# Tuning a minibinder against a bacterial nucleotidyltransferase domain protein

The target is a bacterial polymerase beta nucleotidyltransferase domain-containing protein.

Target sequence: MFGLSEKNIESIREVFSHYNEVDSVIIYGSRAKGNYQNGSDIDLTLLGDNIKLNSCVYNIMEDLDNLDLPYSFDISIFNHIENRDLIEHIKRVGKLFYERSE

Starting minibinder, 75 residues: PRSLANPQDRRLLAQYLFRFLKRKYPGIPVEEIDKEQLLADALALFREFDGNQASEEESRALVAEVVDEYRRVMQ

The two are predicted to dock like this:
Amino acid sequence: MFGLSEKNIESIREVFSHYNEVDSVIIYGSRAKGNYQNGSDIDLTLLGDNIKLNSCVYNIMEDLDNLDLPYSFDISIFNHIENRDLIEHIKRVGKLFYERSE
Amino acid sequence: PRSLANPQDRRLLAQYLFRFLKRKYPGIPVEEIDKEQLLADALALFREFDGNQASEEESRALVAEVVDEYRRVMQ
């Protein structure tokens, strides 16, 4: 799925589960479209109210780096994206990667 | 808390900044973005770092170093 093993997907989702302000995560780009290459970024955008860079995004980036996986992550906050074409792209090709459970 | 004096925190900001600029200015190389606009964008991201007690002048200098270091790594 998305060019990732099930074990790696679960490890990545576990990182997000530590941050209650993250309601869901959308994967987009080549891995969502299925046209990825070896070394393609994992493009993820976070959905949720009150997500902040210093208390959430930077910690997520560091936690993902600590998994020591051979992948590069592009992490963004969906509500902070201003580029209209990118927003439309995410809405059209984005797939649910993670959703917070109660 | 995170600080631009910490090399690892500088790398995190640089990684986030590069991807932020790619999303905001698609298809435009970083060296073609107006320098004051680039600094303004980077300072906005920096303001969200915990523990940043630097003056505006210090912040501008450190942010400029982060941008330069990232461009060097990408070469």

Every structure and outcome here came from computing and comparing predicted complexes, and none was measured.

## P26W

The first mutant changed P26, a binder loop residue that only grazed the target's N83. The P26W swap was predicted to help binding greatly, and this mutant became the parent, the best design so far and the base for further swaps.

W26 lay against target residues D85, L86 and H89, and its backbone hydrogen-bonded to N83. The broad ring probably covered a surface that proline could not reach. Distant contacts shifted too, with binder Q8 gaining hydrogen bonds to target D65 and N66.

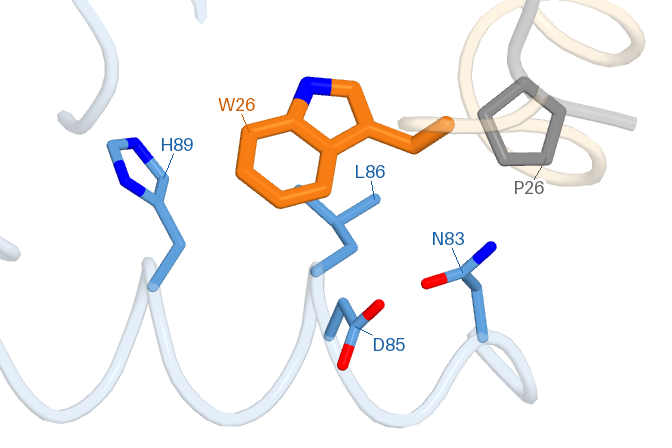
P26W beside target N83, D85, L86 and H89, with the old side chain gray, the new one orange and target residues blue. Here and below, any dashes link polar atoms that lie close in one sampled model; the text counts only contacts that most of the models share.

## D9V and L45T

In the binder's first helix, D9 hydrogen-bonded to target Y58 and sat near E62. In its second, L45 brushed target L53. The pair seemed to favor complex formation in the prediction and became the new parent.

V9 only skimmed Y58, and T45 made no lasting contact. Removing a negative charge beside E62 may have eased repulsion, though neither swap was tested alone.

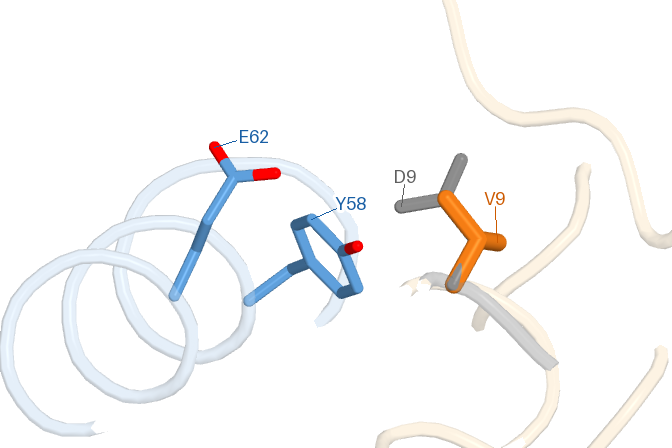
D9V with target Y58 and E62.

## R19N

R19, in the first helix, formed a salt bridge with target D41, hydrogen-bonded to the backbone of F73 and rested against F73 and D74. When modelled, R19N neither helped nor hurt binding, so the parent stayed.

N19 kept only the contact with D74, suggesting that arginine's polar links added little overall.

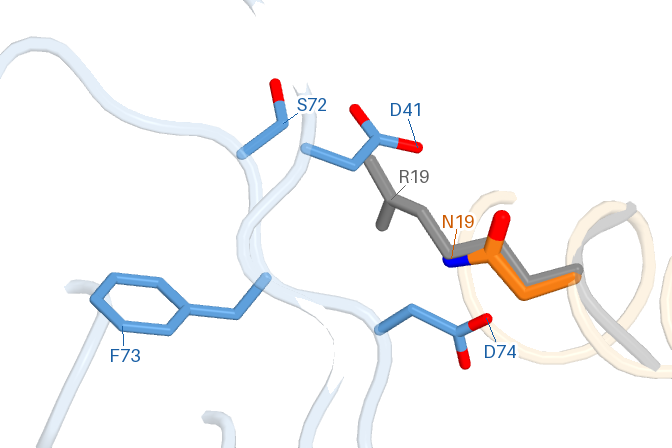
R19N with target D41, F73 and D74.

## R11K and F49S

R11 in the first helix paired with target D65, while F49 in the second nestled against target L53, N54, Y58 and M61. This mutant's predicted affinity was far lower, and it was dropped.

K11 preserved the salt bridge. S49 hydrogen-bonded to Y58 but lost the rest of the patch, making reduced hydrophobic contact the likelier cause.

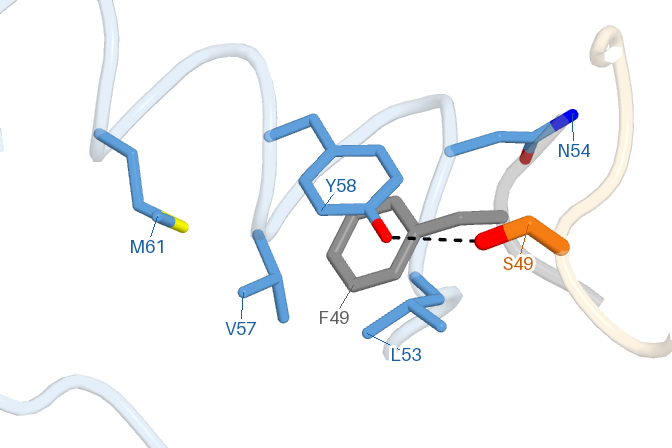
F49S with target L53, N54, Y58 and M61.

## R11L and L12V

Next to R11 and its salt bridge, binder L12 leaned on target Y58, E62 and D65. The double mutant was predicted to perform worse than the parent and was set aside.

L11 had no stable partner, V12 touched Y58 and M61, and binder Q8 lost its hydrogen bonds to D65 and N66. A looser hold on this acidic target helix may explain the decline, but the swaps' shares are uncertain.

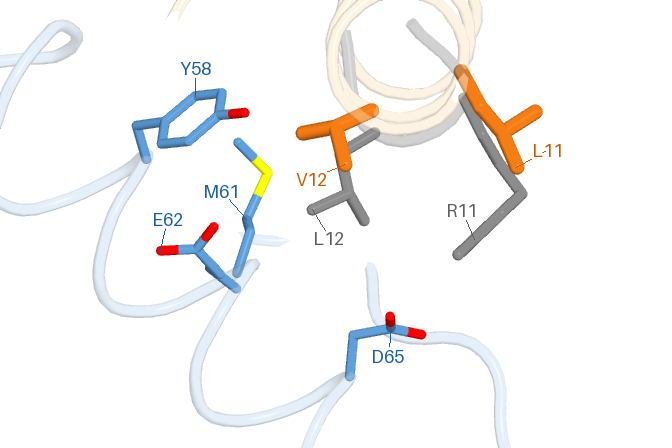
L12V and R11L with target Y58, M61, E62 and D65.

## K24R

K24, late in the first helix, hydrogen-bonded to target N83 through its backbone. The K24R swap was neutral for predicted binding and was not kept. R24 made the same bond, as one might expect of a backbone contact.

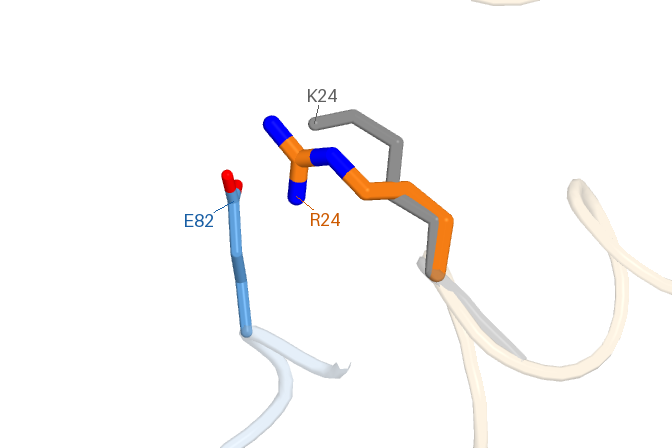
K24R with target E82.

## R2S, R19L and R23H

This mutant replaced three binder arginines. R2, in the opening loop, touched target Y58 and bonded to the N54 backbone. R19 engaged target D41, F73 and D74, while R23, in the first helix, formed a salt bridge with D74 and rested on S76 and L86. The combination was predicted to strongly disfavor complex formation and was discarded.

S2 lost steady contact, L19 touched only D74, and H23 traded the salt bridge for a hydrogen bond. Binder Q8 also lost its hydrogen bonds. Removing so much positive charge opposite an acidic surface was plausibly costly, though no single swap can be blamed.

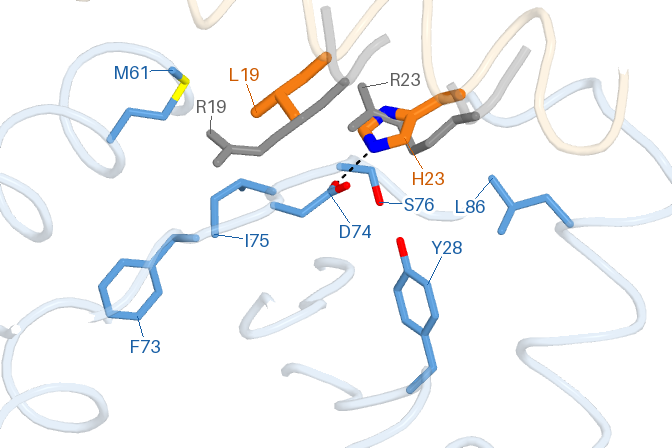
R23H and R19L with target F73, D74, S76 and L86.

## R19Y

Next, tyrosine replaced binder R19 opposite target D41, F73 and D74. Computed binding was about the same, and the parent stood.

Y19 touched all three and hydrogen-bonded to D41, while binder Q15 picked up a bond to the F73 backbone. Position 19 again appeared not to need a charge.

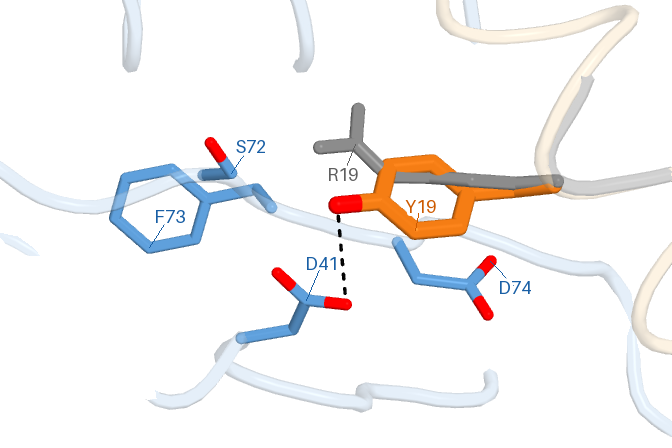
R19Y with target D41, F73 and D74.

## L13Y, R19N and F49L

Here R19N was combined with swaps at L13, which met target Y58 from the first helix, and F49, which covered the target patch from L53 to M61. The trio was predicted to enhance affinity and became the parent.

Y13 still lay against Y58, N19 touched D74, and L49 kept L53 and Y58 but gave up N54 and M61. These contacts do not explain the gain. Since R19N alone had been neutral, L13Y, F49L or the combination probably mattered.

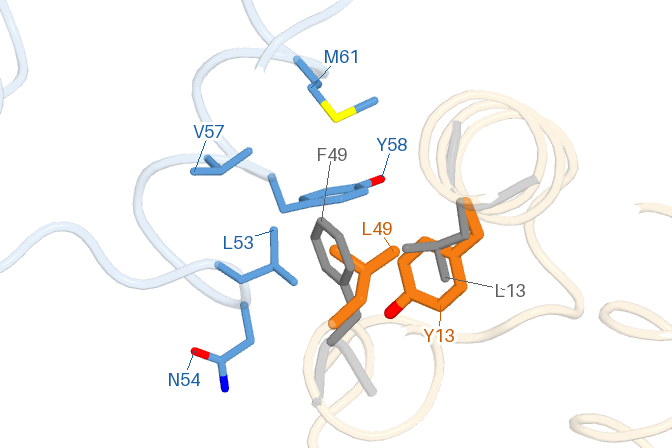
F49L and L13Y with target L53, N54, Y58 and M61.

## K22E

K22, in the first helix, formed a salt bridge with target D41. The K22E mutant performed on par with the parent in the prediction and was not adopted.

E22 put a negative charge near D41 at no evident cost, perhaps because water screened the pair.

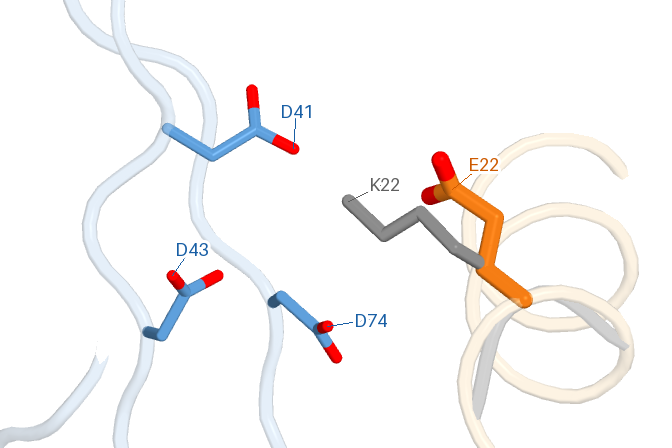
K22E with target D41, D43 and D74.

## R2E, K22R and R23F

In the parent, R2 contacted target N54 and Y58, K22 paired with D41, and R23 met D74, S76 and L86. Together the swaps hurt predicted binding, so none was kept.

E2 made no lasting contact, R22 bridged to target D43 and D74, and F23 retained only S76 and L86. Binder W26 also slipped off H89, and L49 off Y58. Losing the position 2 contacts is a plausible cause, but it was not isolated.

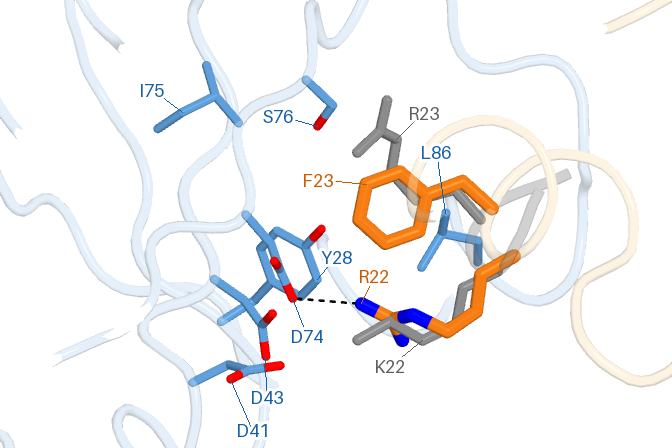
R23F and K22R with target D41, D43, D74, S76 and L86.

## R23W

This mutant changed only binder R23, the salt-bridge partner of target D74. Relative to the parent, R23W seemed to leave modelled complex formation unaffected, and arginine stayed.

W23 hydrogen-bonded to D74 and spread over it and target I75, S76 and L86, while binder K22 gained a salt bridge to D74. These contacts may have made up for the missing charge.

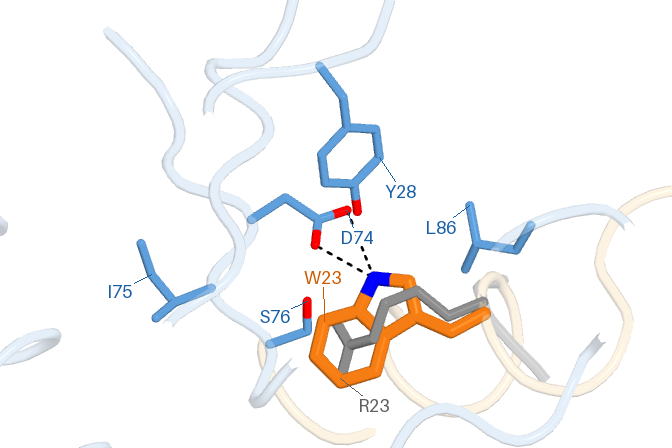
R23W with target D74, I75, S76 and L86.

## Q15R, K24Q and L49M

Q15, in the first helix, bonded to the target's F73 backbone, K24 bonded to N83, and L49 touched L53 and Y58. Evaluated together, the swaps neither helped nor hurt predicted binding and were left behind.

R15 paired with target D65, Q24 added a hydrogen bond to target E82, and M49 kept only L53. Gains and losses may have cancelled.

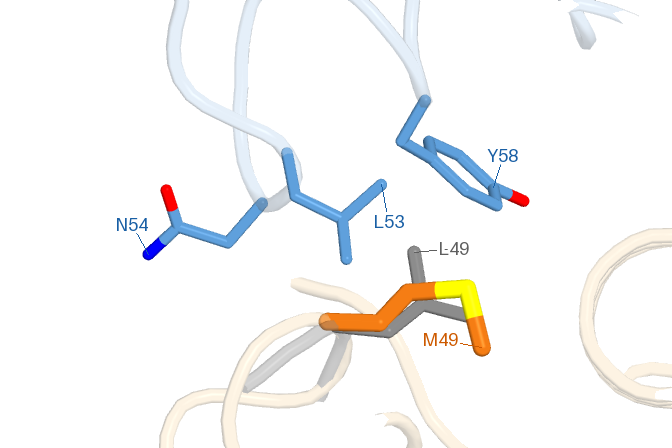
L49M with target L53, N54 and Y58.

## N6D, Q8K and W26Y

Binder loop residue N6 had no stable partner, Q8 in the first helix bonded to target D65 and N66, and W26 covered D85, L86 and H89. The mutant was predicted to preserve affinity and did not replace the parent.

D6 remained unengaged, K8 kept the N66 bond, and Y26 reproduced tryptophan's contacts. A smaller aromatic ring appeared sufficient there.

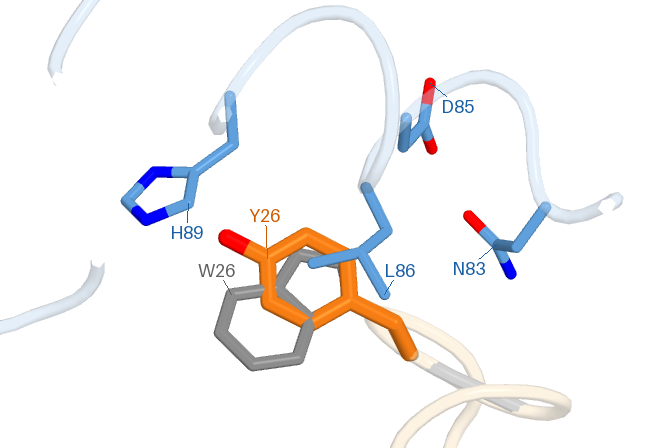
W26Y with target N83, D85, L86 and H89.

## R11N

Binder R11, paired with target D65, was now swapped alone. The R11N mutant was predicted to match the parent, which was retained.

N11 made no steady contact, so the salt bridge looked dispensable. That hints that L12V mattered in the earlier R11L and L12V mutant, although the parent and the replacement differed.

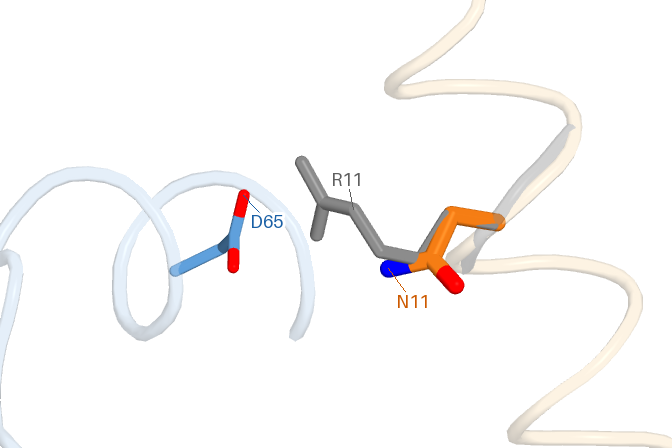
R11N with target D65.

## R2K and K24R

Binder R2 bonded to the target's N54 backbone and lay on Y58, while K24 bonded to N83. The two swaps were neutral for computed binding and were not carried forward.

All those contacts survived, and binder V9 settled against Y58. Lysine, also long and positive, apparently did arginine's job.

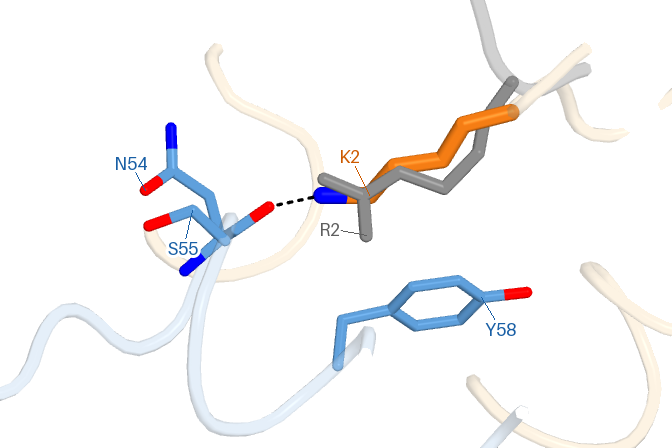
R2K with target N54, S55 and Y58.

## Q8R

Binder Q8 hydrogen-bonded to target D65 and N66. Q8R seemed to leave predicted complex formation unchanged, and glutamine stayed.

R8 formed a salt bridge with D65 and bonded to N66 and the target's E62 backbone. The cost of pulling charged groups out of water may have offset the extra contacts.

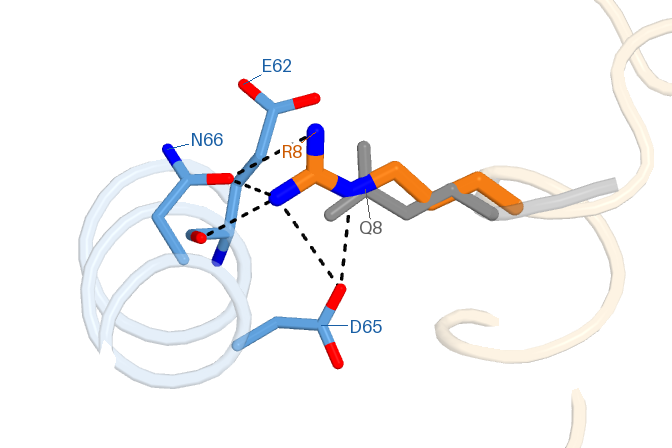
Q8R with target E62, D65 and N66.

## The resulting design

The best design carried P26W, D9V, L45T, L13Y, R19N and F49L. Its predicted binding was far better than the start's, and its interface was modelled with confidence.

Final sequence: PRSLANPQVRRLYAQYLFNFLKRKYWGIPVEEIDKEQLLADALATFRELDGNQASEEESRALVAEVVDEYRRVMQ

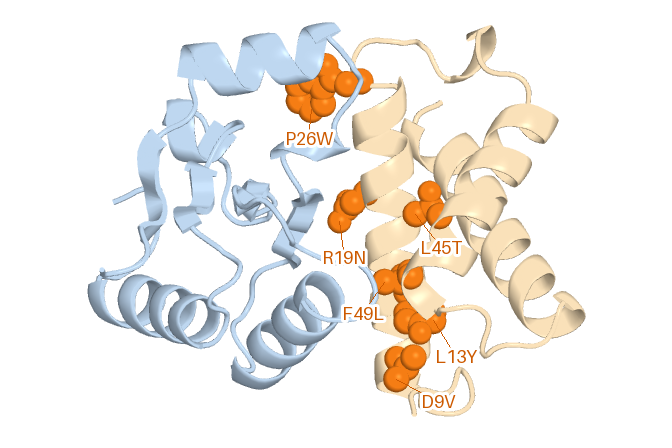
The final complex, with the target pale blue, the binder pale orange and side chains that differ from the start as orange spheres.

## What this target wants from a binder

The predictions most clearly favor an aromatic ring at binder position 26, against target D85, L86 and H89. Tryptophan gave a large gain alone, and tyrosine held up alongside other swaps.

They also favor covering the target's L53, V57, Y58 and M61 patch with hydrophobic or aromatic side chains, here binder L12, Y13, Y16 and L49, though Y16 was never varied. Grouped swaps suggest a long, positive residue at position 2 and an uncharged one at position 9, near target E62. At position 23, arginine and tryptophan both served, each bonding to target D74 while covering S76 and L86.

Binder positions 8, 11, 19, 22 and 24 tolerated the single swaps tried, and individual salt bridges there mattered little. The predictions argue against shrinking positions 12 and 49 to small side chains, or replacing both R2 and R23 with residues that lack a positive charge, though each warning rests on combined swaps.